# A minibinder against the histidine kinase BarA

The binder covers a helix and neighbouring loops of the signal transduction histidine-protein kinase BarA, from Bacteria candidate phyla. This surface mixes nonpolar side chains with lysines and polar groups, and the 67-residue binder meets it with its second and third helices and a loop.

Target, possibly a single domain of BarA: MKVLYIDDSPLQIKLMGIFLKNNPKLELVPAQSGKEGIYKAQNEPTDIILLDMEMPEMDGEAVLKALKQSHLTSDIPVIMFTSSDEPGLEEKLVNLGAAAFLKKPHGIQALNNTITMVIDRAN

Starting binder: MNLRELSDEELEAFVERIVKELGKDPYSEALSSVLSTAFRIFKERGMVEKAEKYLDEVEELVEKKLQ

Predicted starting complex, target first:
């Protein structure tokens, strides 16, 4: 399965690849910007999207909206990552079409459990 | 512990210890969570090359346990 990970940090992208090694069914596809992520999701097979909310140049919410507004990508489940404690944020992201939500900081077990849950729901 | 209060040298020493402990338990939720936070701080401080060396070490440890 192809996992598109959208995060502007090359360190976080590498770490995500390491964390996913215990699930050999998953292949990580990186994107270092929202624009790159949207482009890859529209032009390459993608089974699930992992989206960092806190990117300095592009709001993760805007990326989520763009993905859900396009018929090419609207059916791809999106897991959102955020460190925000903003009241109502999770409900807002779910209403925008997010499949799941991971609060930062999280570790490898929370990550793998959430990916598995979302994949199981899509099947 | 607030990792943002550590000096650059203290943060590196802390990460070295976390990486060694991760080698004993590569699926630890606590260790992997702390390591992720530390690498966000490394990026914020412009310490990317140093962080990449630690990431290479983490990768080797995880790959060894998968064998």
């Amino acid at each position: 399965m192809k996992v598109l990970y959208i995060d502007d940090s090359p360190l976080q992208i590498k770490l995500m690849g390491i964390f996913l090694k215990n699930n050999p069914k998953l292949e990580l596809v990186p994107a270092q910007s929202g624009k790159e992520g949207i482009y890859k999701a529209q032009n390459e097979p993608t089974d699930i999207i992992l989206l960092d909310m806190e990117m300095p140049e592009m709001d993760g919410e805007a990326v989520l909206k763009a993905l859900k507004q396009s018929h090419l990508t609207s059916d791809i489940p999106v897991i959102m990552f955020t460190s925000s404690d903003e009241p109502g944020l999770e409900e807002k992201l779910v209403n925008l079409g997010a499949a799941a939500f991971l609060k930062k900081p999280h570790g490898i077990q929370a990550l793998n459990n959430t990916i598995t849950m979302v994949i199981d729901r899509a099947n | 512990m607030n990792l943002r209060e550590l000096s650059d040298e203290e943060l590196e020493a802390f990460v070295e210890r976390i990486v060694k402990e991760l080698g004993k338990d590569p699926y630890s939720e606590a260790l992997s969570s702390v390591l992720s936070t530390a690498f966000r701080i490394f990026k914020e401080r412009g310490m990317v090359e140093k962080a990449e060396k630690y990431l290479d070490e983490v990768e080797e440890l995880v790959e060894k346990k998968l064998q």

Every structure here is a computer model, and every effect on binding is a judgement drawn from such models, not a measurement. Each candidate carries one replacement in the parent sequence, the best design up to that point. Below, numbered positions belong to the binder, while residues named by letter and number belong to the target.

## The loop and the second helix

The first candidate has Y to E at position 27, a loop tyrosine that rests against N22 and I108 and makes a backbone hydrogen bond to Q109. This form is predicted to perform on a par with the parent sequence. Glutamate loses the packing but keeps the hydrogen bond, suggesting that the ring contributes little.

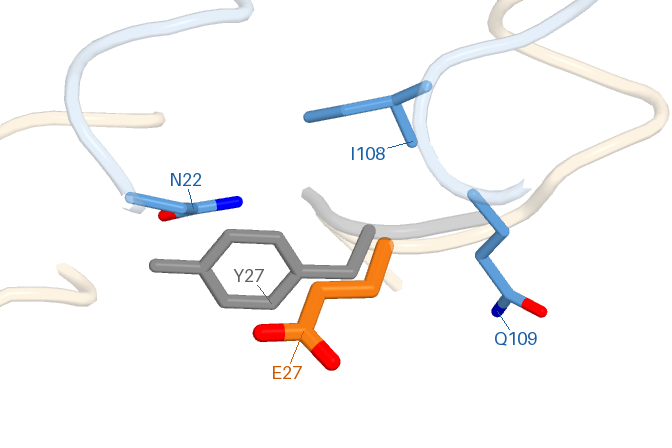
Y to E at position 27 beside N22, I108 and Q109, with the old side chain gray, the new one orange and target residues blue. Throughout, dashed lines are the polar contacts of just the one model drawn; the discussion ignores those that don't recur across predictions.

S to K at position 33 replaces a second-helix serine that lies against H106. The variant behaves in the model as a binder equivalent to the parent sequence. It docks differently, however, with the lysine forming a salt bridge to E54, so the tie does not show that lysine fits the original arrangement.

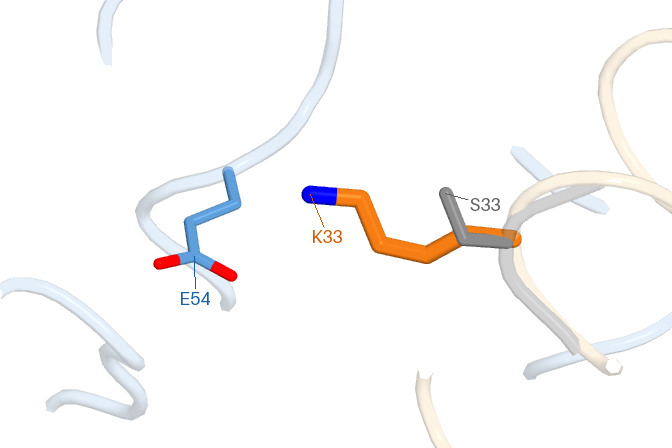
S to K at position 33 near E54, with the old binder laid onto the new pose.

P to L at position 26 alters a loop residue that only grazes I108. Versus the parent sequence, this is probably an equally good binder by prediction. Leucine also stays at the margin, apparently too remote to matter.

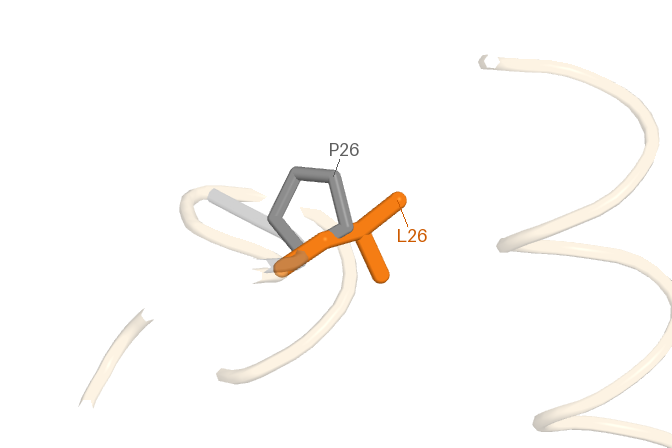
P to L at position 26, with no target residue near enough to draw.

E to A at position 29 removes a glutamate that hydrogen-bonds to the backbone of G107, I108, Q109 and A110. Predicted affinity comes out even. Alanine touches P105 in a different pose, so the glutamate may help specify where the binder sits. The contacts do not explain why its loss costs so little.

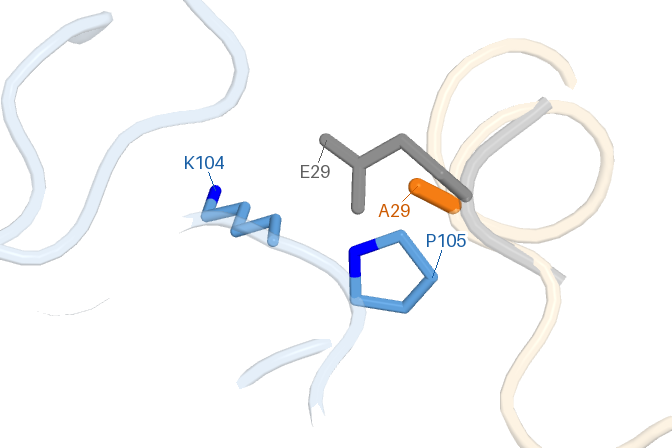
E to A at position 29 near K104 and P105, with the old binder laid onto the new pose.

S to Q at position 32 lengthens a residue that nestles against F19 and I108 and hydrogen-bonds to the I108 backbone. Computed affinity decreases. Glutamine keeps those contacts, and positions 22 and 58 now reach F19, but position 27 loses its bond to Q109, position 29 its packing against A110 and position 59 its packing against K21. The extra bulk probably nudges neighbours out of place.

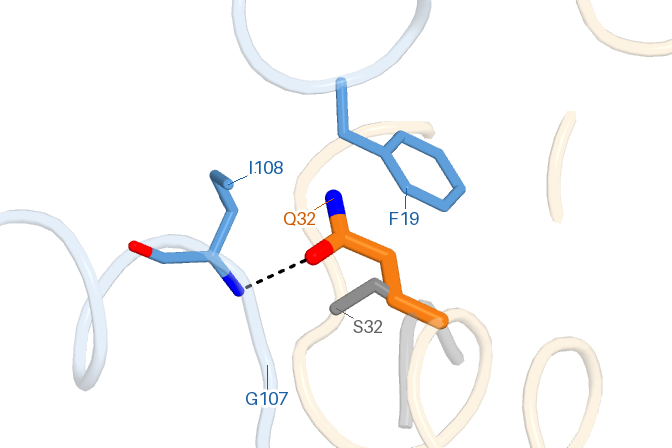
S to Q at position 32 among F19, G107 and I108.

## Facing L11 and L15

F to L at position 39 shrinks a second-helix side chain that leans on L15. The leucine form is expected to perform as well as the parent sequence. It still meets L15, although position 66 slips away from N22, so an aromatic ring seems unnecessary here.

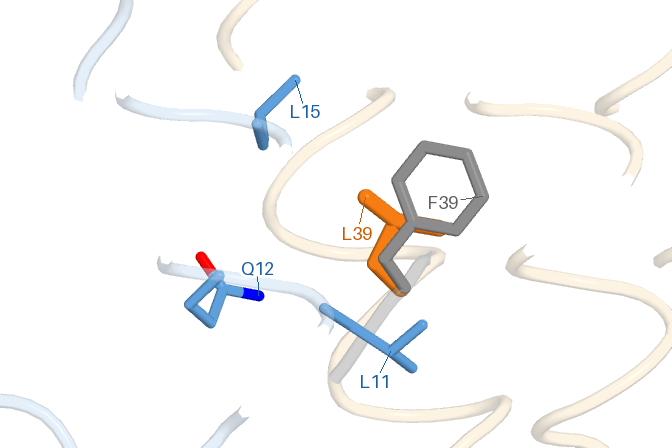
F to L at position 39 beside L11, Q12 and L15.

V to F at position 48 enlarges a third-helix residue that scarcely reaches L11. The variant behaves as an improved binder in the model and becomes the parent sequence. Phenylalanine packs against L11, and the glutamate at position 52 gains contact with L11 and a salt bridge to K14. The ring probably spans a gap that valine leaves open, shielding nonpolar surface from water.

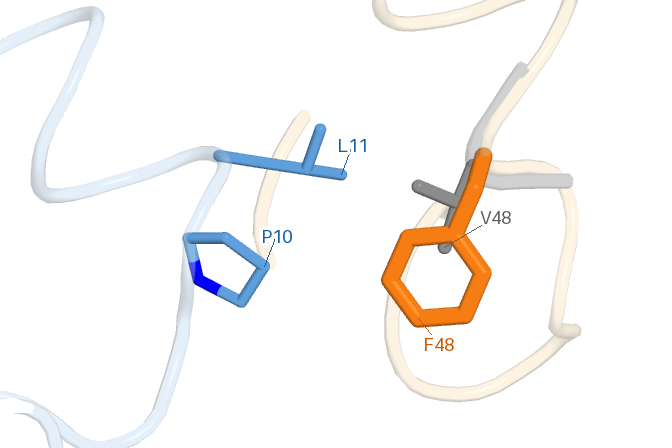
V to F at position 48 beside P10 and L11.

L to E at position 55 puts a charge where the third helix presses on L11, K14 and L15. This candidate is predicted to be weaker than the parent sequence. The binder shifts, leaving the glutamate against P10. Burying a carboxylate among leucines is likely too costly, even with a lysine nearby.

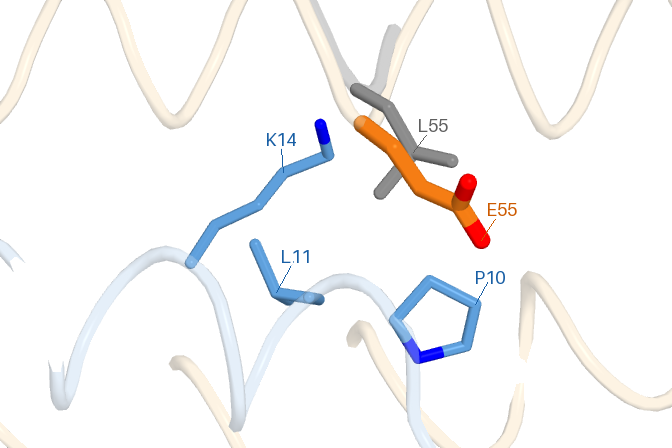
L to E at position 55 near P10, L11 and K14, with the old binder laid onto the new pose.

K to R at position 43 exchanges a second-helix lysine that pairs with D8 and touches S9. Modelled affinity comes out level with the parent sequence. Arginine preserves both interactions, as expected of another long, positive side chain.

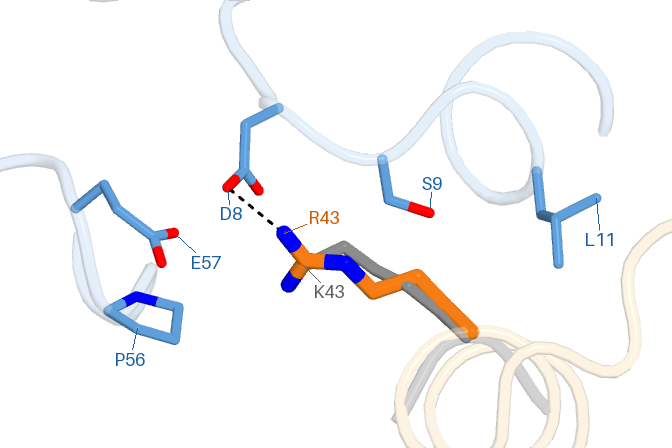
K to R at position 43 near D8, S9 and L11.

L to W at position 55 sets a much larger nonpolar group in place of the leucine against L11, K14 and L15. Predicted affinity decreases sharply. The model cannot place this binder with confidence, so there are no reliable new contacts to read. Together with the glutamate result, this suggests a site that needs both nonpolar character and moderate size.

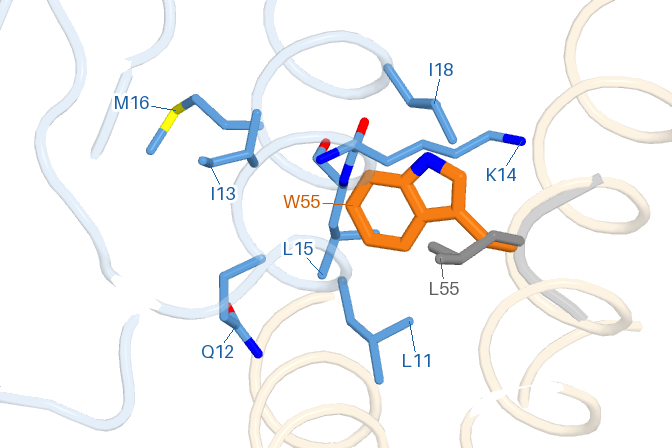
L to W at position 55 near L11, K14, L15 and I18, with the variant laid onto the earlier pose.

## Beside H106 and along the target helix

S to N at position 33 modestly enlarges the serine next to H106. This form is predicted to perform far worse than the parent sequence. Asparagine touches P105 and H106 and hydrogen-bonds to the P105 backbone, while position 29 loses its packing against A110. The added bond evidently does not compensate, perhaps because space is tight, as the displaced pose with lysine also hints.

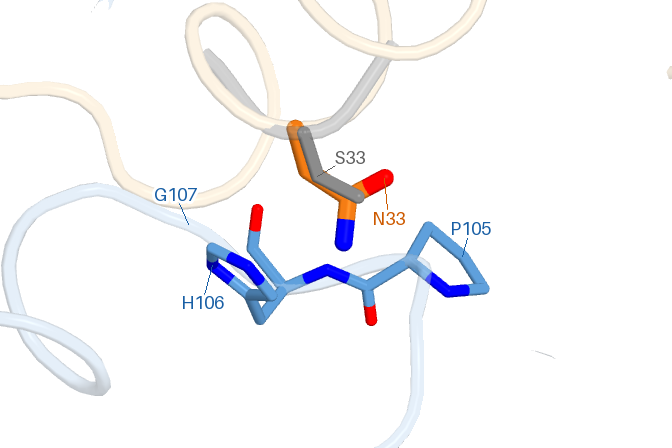
S to N at position 33 beside P105, H106 and G107.

E to F at position 59 replaces a third-helix glutamate that lies along I18 and K21 and forms a salt bridge with the latter. In the model, the variant behaves as a severely compromised binder. The pose changes and the ring lands on L11 and K14. The lost charge pairing may be what helps hold the helix in register.

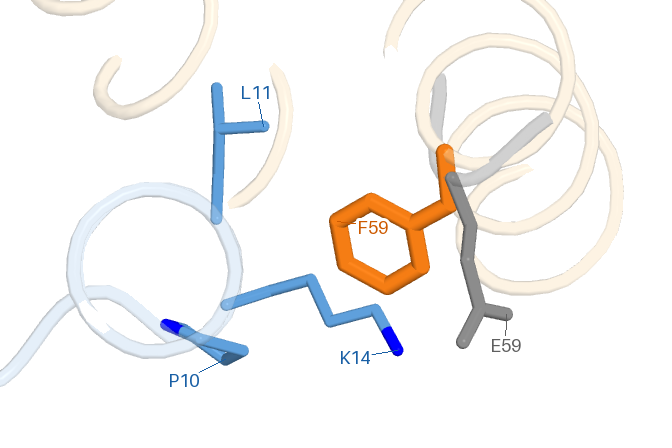
E to F at position 59 near P10, L11 and K14, with the old binder laid onto the new pose.

E to F at position 52 makes the same exchange two turns earlier, where glutamate touches L11 and pairs with K14. This candidate is probably the stronger binder, by prediction, and takes over as the parent sequence. The ring covers P10, L11 and K14, whose salt bridge with position 56 also goes as one with position 59 appears. The likely gain is nonpolar burial, while another acid satisfies the lysine.

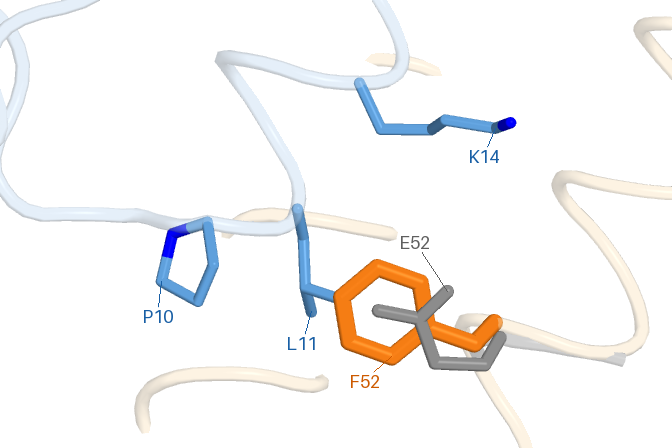
E to F at position 52 against P10, L11 and K14.

S to D at position 36 charges a second-helix residue that hydrogen-bonds to Q12 through both backbone and side chain. Computed affinity comes out far behind that of the parent sequence. The binder docks differently, with aspartate bonding to S9. The original site probably suits a small, neutral hydroxyl better than a carboxylate that is costly to strip of water.

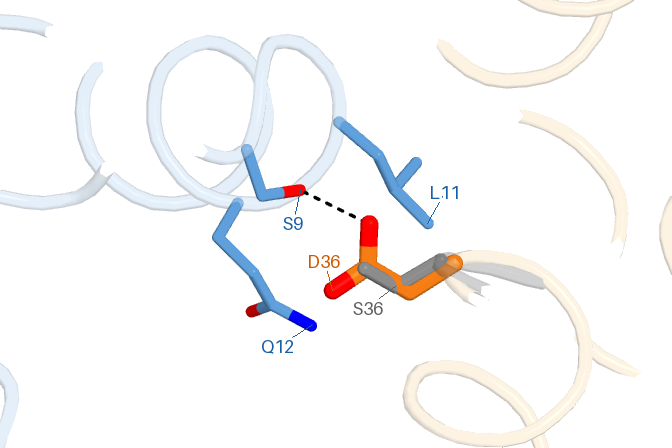
S to D at position 36 near S9, L11 and Q12, with the old binder laid onto the new pose.

## From the flanking loops to I18

K to R at position 43, the partner of D8 and S9, now returns with both new phenylalanines present. Expected affinity is maintained. Arginine again keeps the salt bridge and the packing, so either basic residue appears to serve.

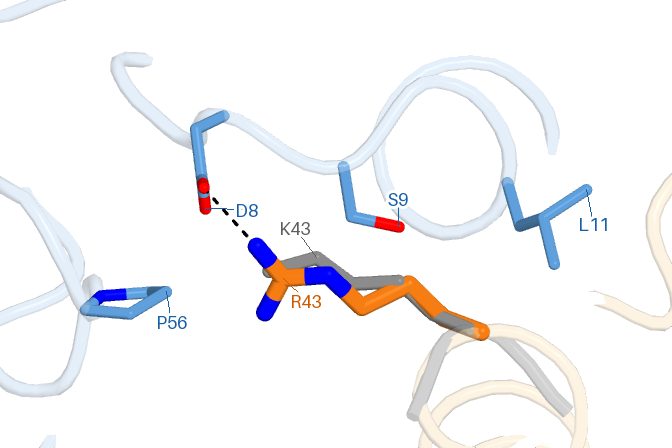
K to R at position 43 near D8, S9, L11 and P56.

S to K at position 33 also returns, replacing the serine against H106 in the current parent sequence. This time the lysine form is predicted to perform far worse. The pose changes again, and lysine merely brushes Q12 and S83, with no bridge to E54. It may be that lysine fits the original pose in neither background, and that the alternative cannot match this parent.

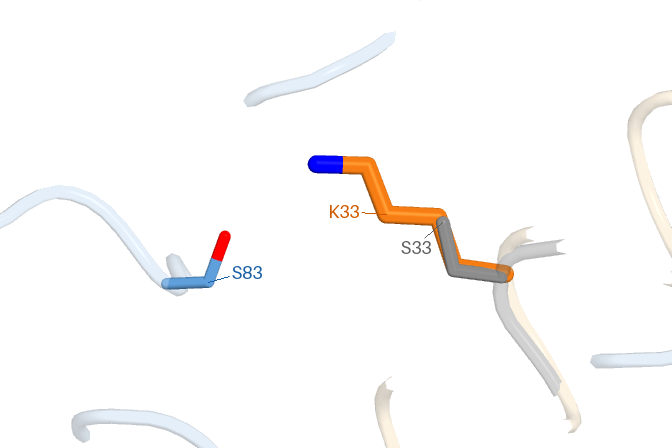
S to K at position 33 near S83, with the old binder laid onto the new pose.

Y to E at position 27 once more removes the ring lying against N22 and I108. The modelled variant behaves as a binder equivalent to the parent sequence. The backbone bond to Q109 survives, again implying that the side chain matters little.

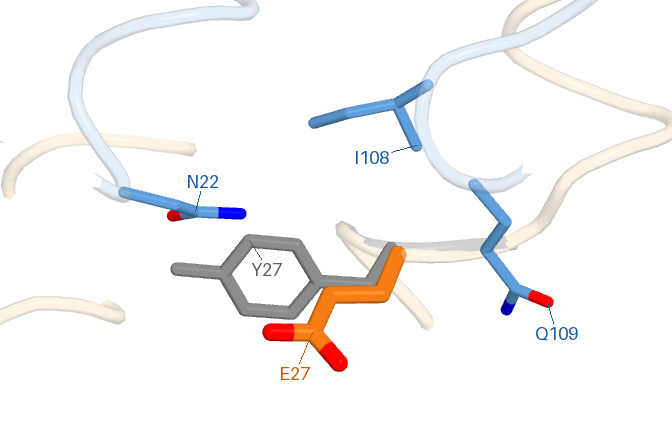
Y to E at position 27 near N22, I108 and Q109.

V to L at position 58 extends a third-helix residue in contact with I18. This candidate is predicted to be the stronger binder and is kept. Leucine still meets I18, position 56 regains its salt bridge to K14, and position 32 loses contact with G107. A snugger nonpolar fit is plausible, though the contacts alone do not establish it.

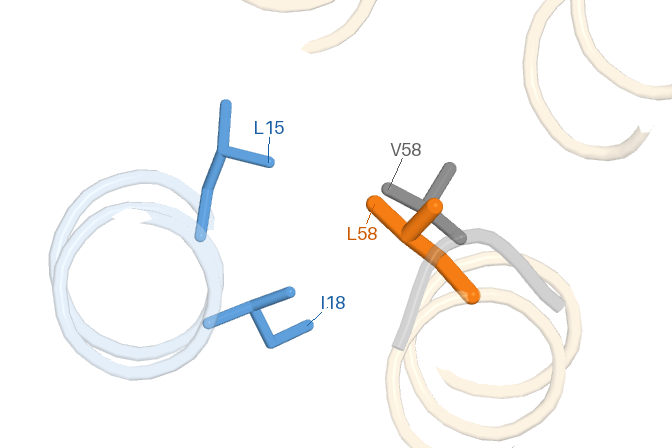
V to L at position 58 beside L15 and I18.

## The whole interface

The best design combines V to F at position 48, E to F at position 52 and V to L at position 58. It is predicted to bind far better than the starting design, with a confidently modelled interface.

Final binder: MNLRELSDEELEAFVERIVKELGKDPYSEALSSVLSTAFRIFKERGMFEKAFKYLDELEELVEKKLQ

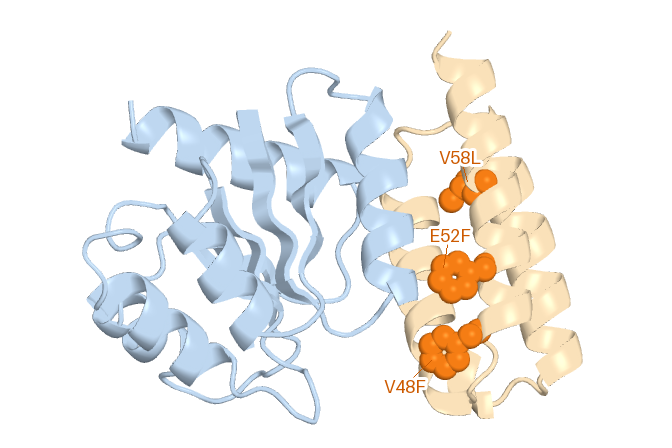
The final complex, with the target pale blue, the binder pale orange and the changed side chains as orange spheres.

The predictions favor nonpolar coverage of the target helix: phenylalanines at positions 48 and 52 over P10 and L11, leucines at 55 and 58 along the stretch from L11 to I18, and phenylalanine or leucine at 39 against L15. Charge pairs border this patch, with a base at 43 facing D8 and acids at 56, 59 and 63 facing K14 and K21.

The models also prefer small serines at positions 32, 33 and 36, where the second helix approaches I108, H106 and Q12. Glutamate at 29 appears to set the pose, while 26 and 27 tolerate the changes tried. The replacements they advise against are larger or charged residues at those serines, an acid or a tryptophan at 55, and an aromatic ring in place of the acid at 59.